Student: What surface does this nanobody cover on its target, the ARID domain of mouse lysine-specific demethylase 5C?

The target sequence is TRVKLNYLDQIAKFWEIQGSSLKIPNVERRILDLYSLSKIVVEEGGYETICKDRRWARVAQRLNYPPGKNIGSLLRSHYERIVYPYEMYQS

The starting nanobody is QLQLVESGGGLVQAGGSMRLSCAASGFSFIISMGWHRQAPGKQRELVAKIIDGEPEIDDSVKGRFTISRDNTKNTVYLQMNSLKVEDTAVYYCAALEFAEFRLKMYWGQGTQVTVSS

Predicted starting complex, target first:
Amino acid sequence: TRVKLNYLDQIAKFWEIQGSSLKIPNVERRILDLYSLSKIVVEEGGYETICKDRRWARVAQRLNYPPGKNIGSLLRSHYERIVYPYEMYQS
Amino acid sequence: QLQLVESGGGLVQAGGSMRLSCAASGFSFIISMGWHRQAPGKQRELVAKIIDGEPEIDDSVKGRFTISRDNTKNTVYLQMNSLKVEDTAVYYCAALEFAEFRLKMYWGQGTQVTVSS
Repeated sequence: TRVKLNYLDQIAKFWEIQGSSLKIPNVERRILDLYSLSKIVVEEGGYETICKDRRWARVAQRLNYPPGKNIGSLLRSHYERIVYPYEMYQS
Repeated sequence: QLQLVESGGGLVQAGGSMRLSCAASGFSFIISMGWHRQAPGKQRELVAKIIDGEPEIDDSVKGRFTISRDNTKNTVYLQMNSLKVEDTAVYYCAALEFAEFRLKMYWGQGTQVTVSS
């Protein structure tokens, strides 16, 4: 939890600098774990690779979401909007 | 009403010590608390923060400043030792809150710290 809280601190500060407060999405009645989402995306080869290989459903599976309901597509959308800009800023 | 109340600033001679306090009230869940400072003509910079009981201190003040938090009072303290003229700045308390699915940073009004030679 410490690592997750530190990640939230860092990404929230990024968005605050951009003039926004960060709303964490609720996916399948659970608060989306932004840290785990980021970590899994890195492990799967990065955003561009996952999109090219159409593996967002794999990302959803690794986050323990049930199959179906286009959860992978929803996670891609949240990643693009919330996490991707922050991680591009870091690099 | 959400509030961060800073205290402890003022004038101090180089080599001296000063302790800043910041009390938080009205917050639901505080992820982190800490201190930033802003000298005239410069950008606000992190000095120290504490997350889940673990301090992080900027390299520029490491060994001279320490941070602690009393969770029973939602109060964070910055102990500043071996103060230098370049530590002169307005010091701002900051807190990151998680509430209603939103992460939001809150800032205190700032307290002036002036270090004279």

Tutor: It covers a helix near the domain's N-terminus and the loop that follows. All structures and binding effects here are inferred by computation, not observed. Numbering is sequential along each chain, with no antibody scheme.

Student: The start is our working design. Rate I51D with F101L: helps, hurts, or neutral?

Tutor: It is predicted to hurt badly. In CDR2, I51 rested against the target's L5, N6 and D9. In CDR3, F101 touched target I31 and paired its backbone with target I24. The candidate has no reliable pose. An aspartate beside D9 may be repelled, but either mutation could be responsible.

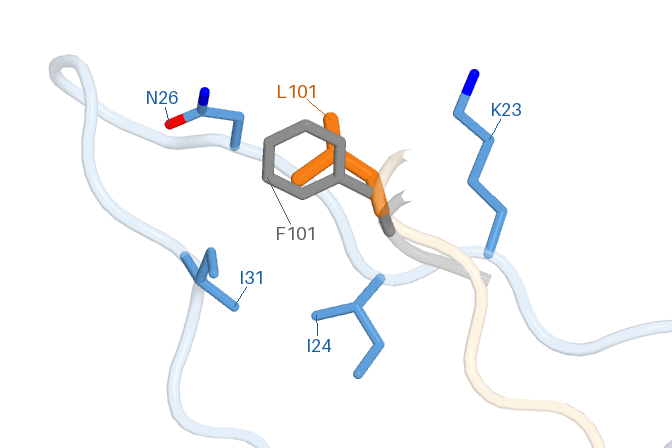
F101L is shown near target I24, N26 and I31, with the old side chain gray, the new one orange and target residues blue. Throughout, dashed lines are the polar contacts of just the one model drawn; the text goes by what most predictions agree on, which may be fewer bonds.

Student: Is F101I something I'd regret ordering?

Tutor: Probably; predicted binding gets far worse. Where phenylalanine held the target's loop at I24 and I31, isoleucine yields no trustworthy placement. Perhaps branching so close to the main chain disturbs the backbone pairing.

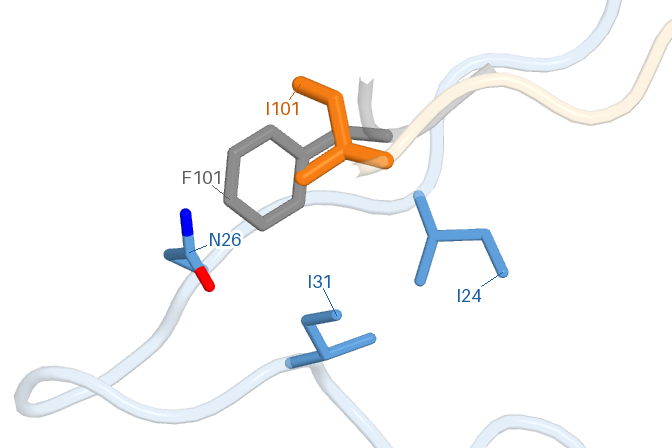
F101I is shown with target I24, N26 and I31.

Student: Is E54N with F101M a neutral change?

Tutor: Yes, about neutral in the prediction, so the working design stays. N54 still touches target R2 but gives up the salt bridge, and binder W107 loses its hydrogen bond to target E16. Flexible M101 keeps the backbone bond and lies against target I24, N26 and I31. Both mutations may be harmless, or their effects may cancel.

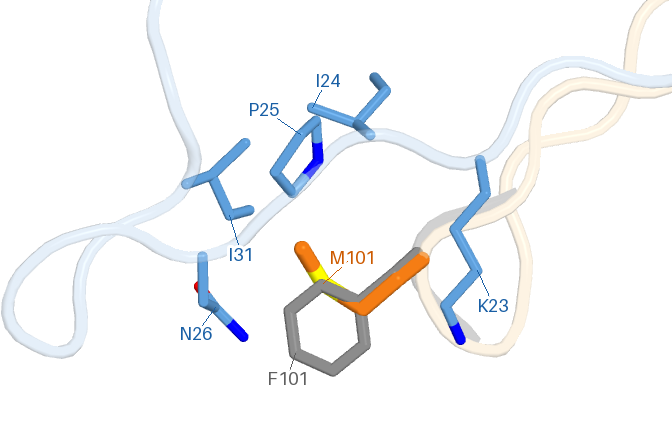
F101M appears beside target residues K23 to N26 and I31.

Student: Assume R102T were introduced. Is binding predicted to drop?

Tutor: No, it's predicted to rise slightly, and this becomes the working design. R102 hydrogen-bonded to target S21 and leaned on K23, while the smaller threonine only grazes that stretch. The contacts don't explain the gain.

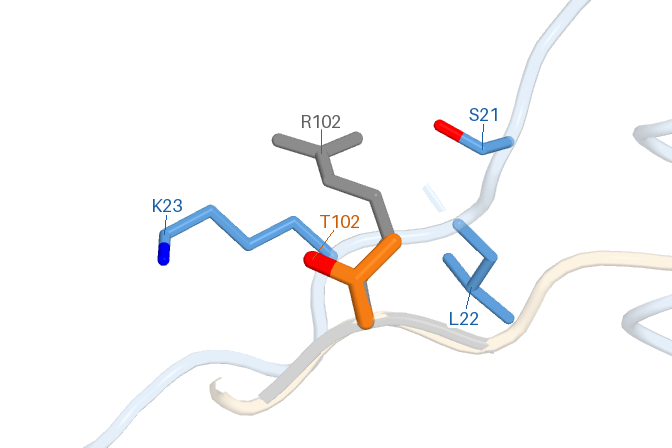
R102T is shown with target S21, L22 and K23.

Student: Is the binder's I31L variant expected to be stronger?

Tutor: No, it's predicted to bind about as well, and isn't kept. Either side chain at this CDR1 position meets target L5, as suits two hydrophobic groups of equal size. Binder P55 and E56 pick up bonds to target R2 without evident benefit.

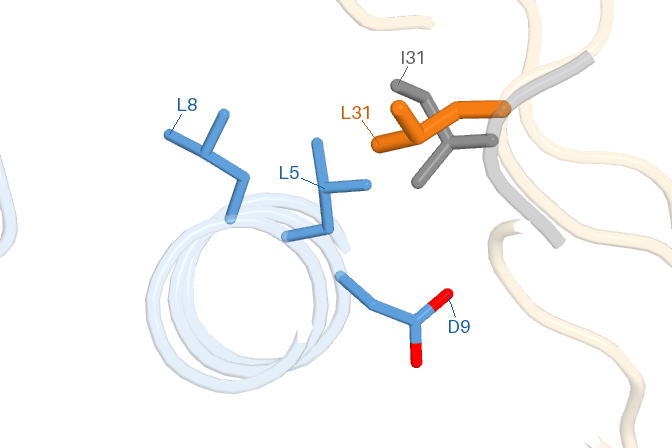
Binder I31L is shown with target L5, L8 and D9.

Student: Describe the change in predicted affinity from S32G with F101N.

Tutor: Predicted affinity rises, and both enter the working design. Glycine gives up serine's hydrogen bond to target D9. N101 retains the backbone pairing and the contact with target I31, and adds hydrogen bonds to target N26 and the backbone of I24. A small amide plausibly suits this polar loop edge, though this candidate alone can't assign the credit.

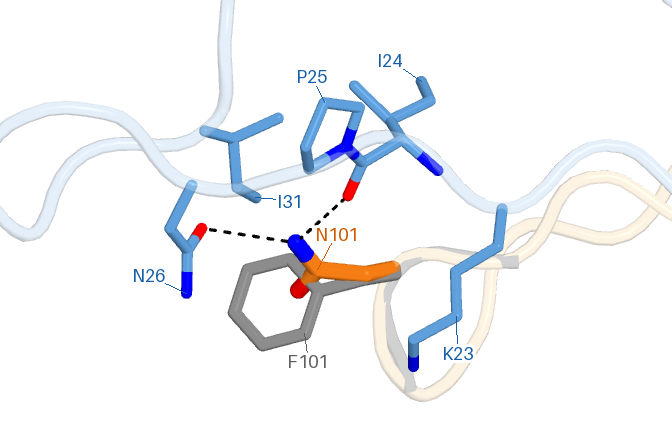
F101N appears with target I24, N26 and I31.

Student: Rate K104R with M105R: helps, hurts, or neutral?

Tutor: It helps greatly in the prediction, and both CDR3 mutations are carried forward. M105 lay against the target's K13 and E16. R105 forms salt bridges with target D9 and E16 and hydrogen-bonds to D9's backbone. Those acids sit two helical turns apart, and a long, positive side chain can reach between them. Position 104 merely loosens its contact with target S21, so R105 is the likelier cause.

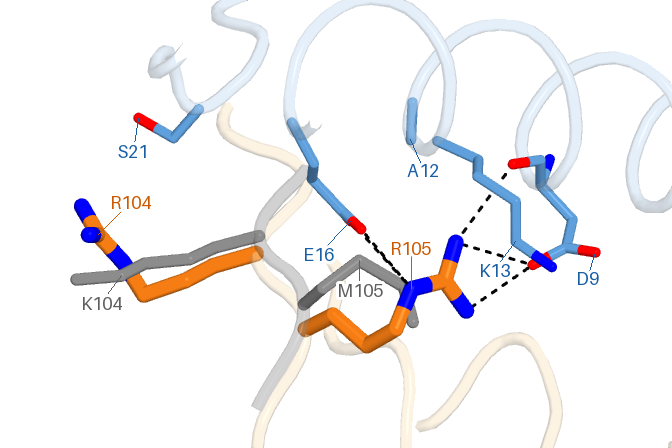
M105R and K104R are shown with target D9, K13, E16 and S21.

Student: Would I regret ordering D52L with R105E?

Tutor: Probably; computed binding gets far worse. D52 sat against target R2 and L5, and R105 bridged the two acids, but this candidate finds no dependable pose. Glutamate between target D9 and E16 would presumably be repelled, although D52L may contribute too.

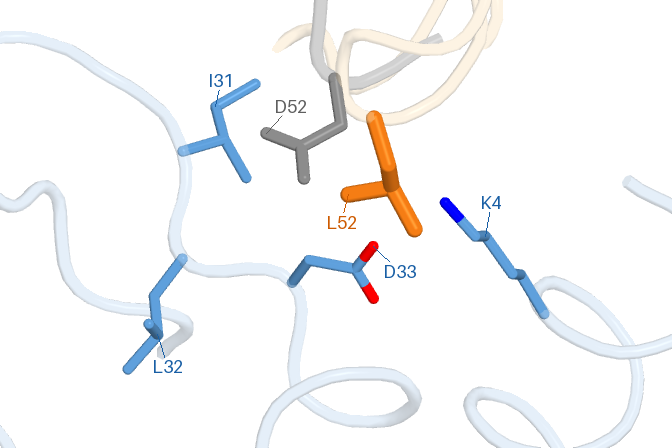
D52L is shown with the old binder laid onto the new pose, near target K4, I31, L32 and D33.

Student: Is E100R with R104K neutral as far as binding goes?

Tutor: Yes, it's predicted to be neutral, and neither is kept. Before and after, position 100 only brushes target K23, and 104 only brushes target S21. Restoring lysine at no apparent cost supports R105 as the source of the earlier gain.

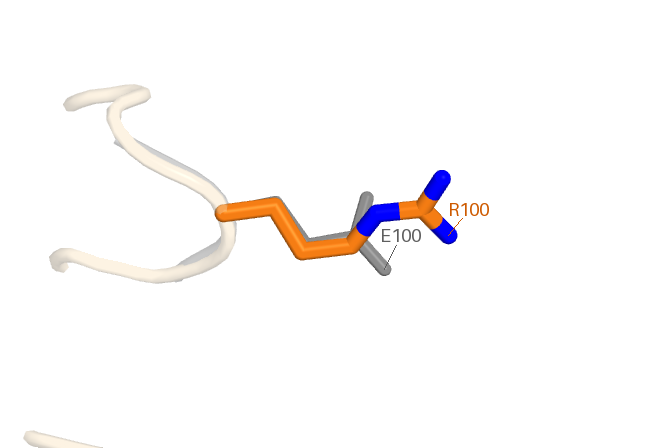
E100R is shown with no target residue close enough to draw.

Student: Suppose I30L and G32S go in. Is binding predicted to drop?

Tutor: No, it's predicted to stay level, so the working design stands. Position 30 has no lasting target contact either way, while S32 regains its hydrogen bond to target D9. That bond seems dispensable, and glycine probably wasn't what helped when it arrived with N101.

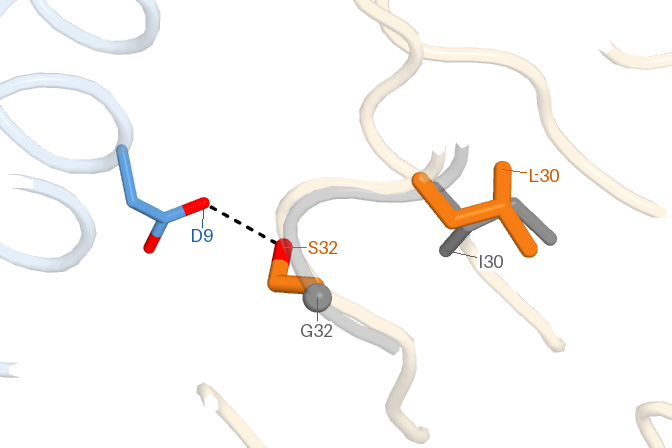
G32S and I30L appear with target D9.

Student: Is the candidate with N101W and R105L a stronger binder?

Tutor: No, it's modelled as far weaker. Tryptophan keeps the backbone pairing but loses asparagine's extra hydrogen bonds to target I24 and N26. Leucine touches target K13 and E16, as methionine did, but cannot form salt bridges. Hydrophobic contact seems a poor substitute for those polar bonds, though the two losses can't be separated.

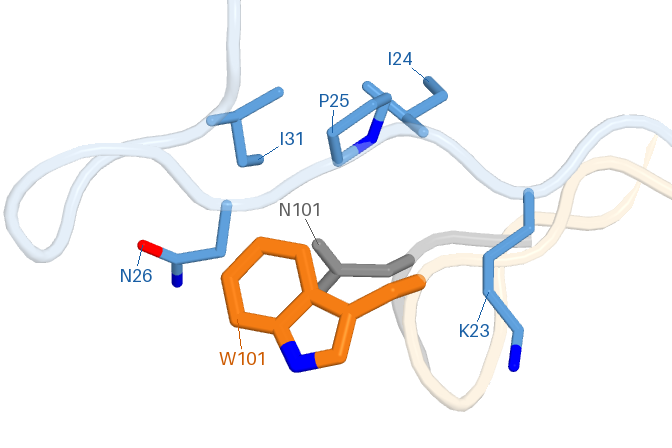
N101W is shown with target I24, N26 and I31.

Student: How does predicted affinity change with I57Y and E100G?

Tutor: Predicted affinity holds steady, and neither is adopted. Position 57 makes no persistent contact as either residue. E100 hardly reached target K23, while G100 hydrogen-bonds to it through the backbone, perhaps too near the interface's rim to matter.

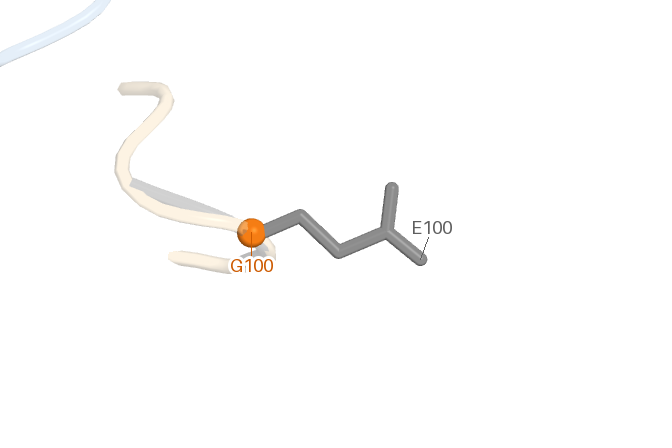
E100G is shown with no target residue within drawing range.

Student: Rate the binder mutations I31M and D52E: help, hurt, or neutral?

Tutor: Neutral, by prediction, so the working design is unchanged. M31 keeps the hydrophobic contact with target L5 and extends to L8. E52 stays on target L5 but leaves R2. Each mutation preserves its position's chemistry, which may be why the pair is tolerated.

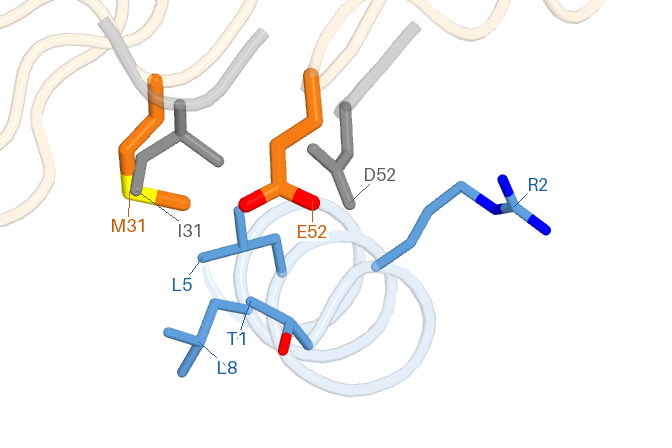
D52E and I31M appear with target T1, R2, L5 and L8.

Student: Is I51L with D52N something I'd regret ordering?

Tutor: Not really; predicted binding is about unchanged, though they aren't kept. L51 holds on to target L5 and N6 but loses D9, and N52 keeps target L5 but loses R2. Apparently position 52 can do without its negative charge.

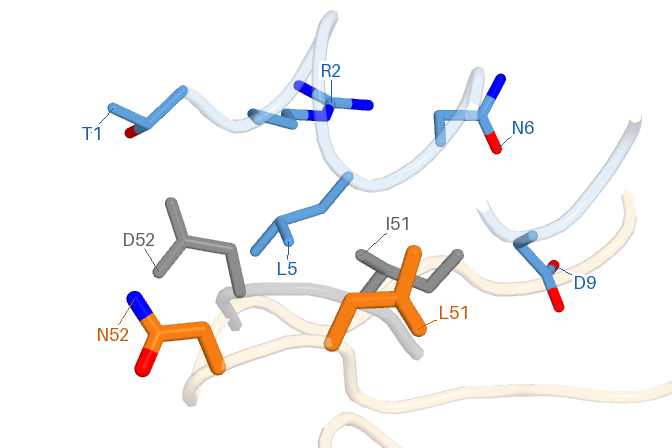
I51L and D52N are shown with target R2, L5, N6 and D9.

Student: Is I31Q with D52Q a neutral change to the binder?

Tutor: No, it's predicted to be strongly detrimental. Both glutamines still touch target L5, and Q52 hydrogen-bonds to the backbone of target R2. Elsewhere, binder I51 loses its packing against target D9, and binder R105 its packing against E16. The contacts explain the drop only partly. Since leucine and methionine are tolerated at binder position 31, a polar amide against L5 is a reasonable suspect.

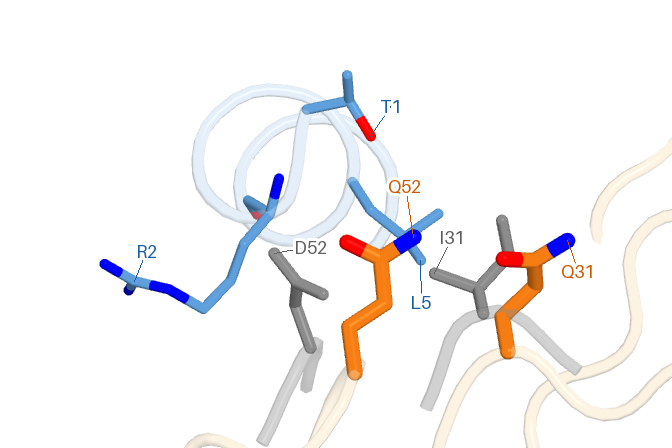
D52Q and I31Q appear with target T1, R2 and L5.

Student: Assume N101M were introduced. Is binding predicted to drop?

Tutor: Yes, it's predicted to drop, so asparagine stays. Methionine keeps the backbone pairing with target I24 and rests against target N26 and I31, but the side-chain hydrogen bonds disappear. This single mutation isolates asparagine's advantage and suggests those bonds supply it.

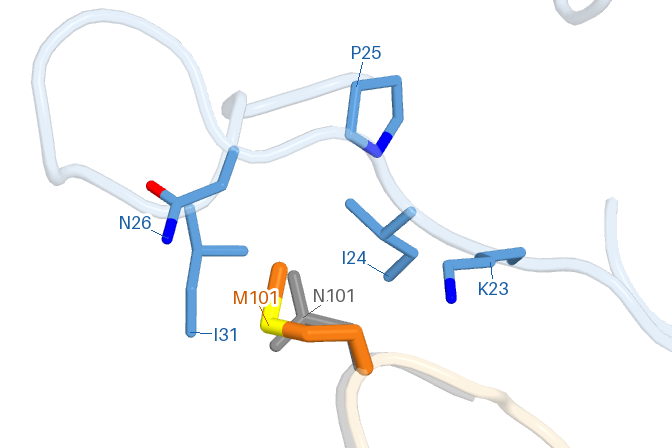
N101M is shown with target I24, N26 and I31.

Student: Is a nanobody with I31S and E56Y a stronger binder?

Tutor: No, it's predicted to be much weaker. The short serine loses isoleucine's contact with target L5, while Y56 settles against target N6, which glutamate only skimmed. Binder L103 also loses its packing with target L22. This again fits a need for a hydrophobic side chain at binder position 31, although tyrosine may share the blame.

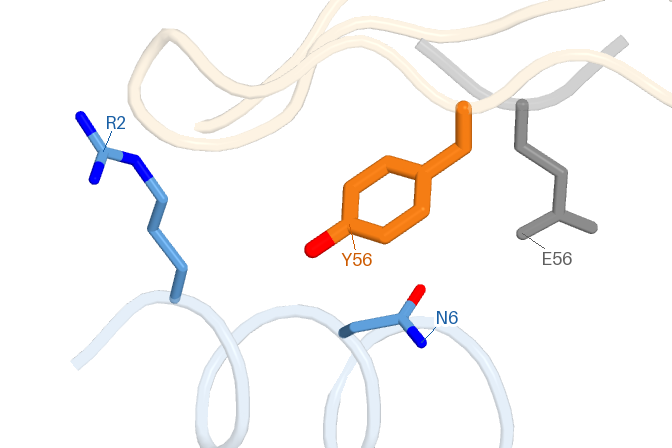
E56Y appears with target R2 and N6.

Student: Describe the change in predicted affinity from E100D with R104E.

Tutor: Predicted affinity holds steady, and the working design stays. D100 turns a glancing contact with target K23 into a salt bridge and a backbone hydrogen bond, while E104 loses the faint touch on target S21. Charges at this edge may count for little because water competes for them.

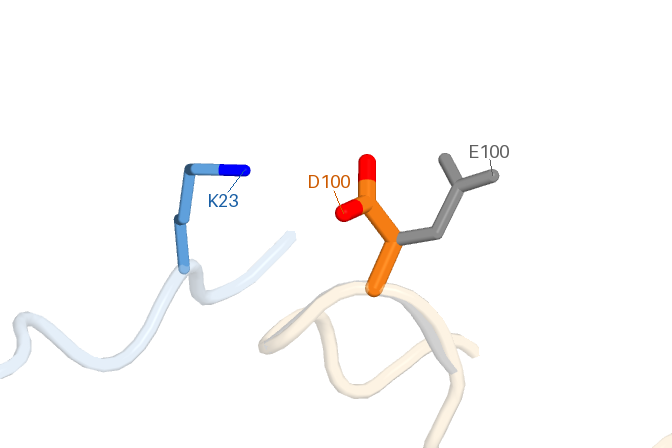
E100D is shown with target K23.

Student: Which design comes out best overall?

Tutor: The one carrying S32G, F101N, R102T, K104R and M105R. It is predicted to bind far better than the start, with a confidently modelled interface.

Its sequence is QLQLVESGGGLVQAGGSMRLSCAASGFSFIIGMGWHRQAPGKQRELVAKIIDGEPEIDDSVKGRFTISRDNTKNTVYLQMNSLKVEDTAVYYCAALEFAENTLRRYWGQGTQVTVSS

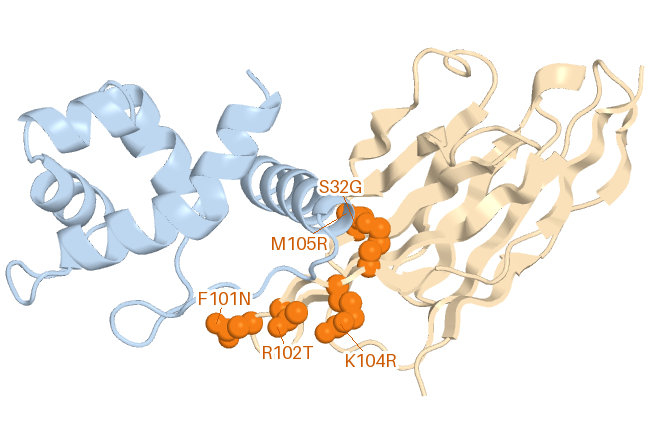
The whole final complex shows the target pale blue, the binder pale orange and side chains that differ from the start as orange spheres.

Student: So what does this target want from a binder?

Tutor: The predictions favor a CDR3 that grips both helix and loop. That means arginine at 105 to bridge target D9 and E16, and asparagine at 101 to hydrogen-bond with target I24 and N26. Between them, binder L103 nestles among target L8, A12, L22 and I24, while in CDR2, K49 pairs with target D9, though neither is varied here. Around target L5, the predictions favor hydrophobic side chains at binder positions 31 and 51. Threonine has a slight edge over arginine at 102, and positions 100 and 104 accept either charge.

They disfavor isoleucine at 101. With less certainty, because these mutations come in pairs, they also argue against leucine or tryptophan there, glutamate or leucine at 105, aspartate at 51, and polar side chains at the binder's position 31.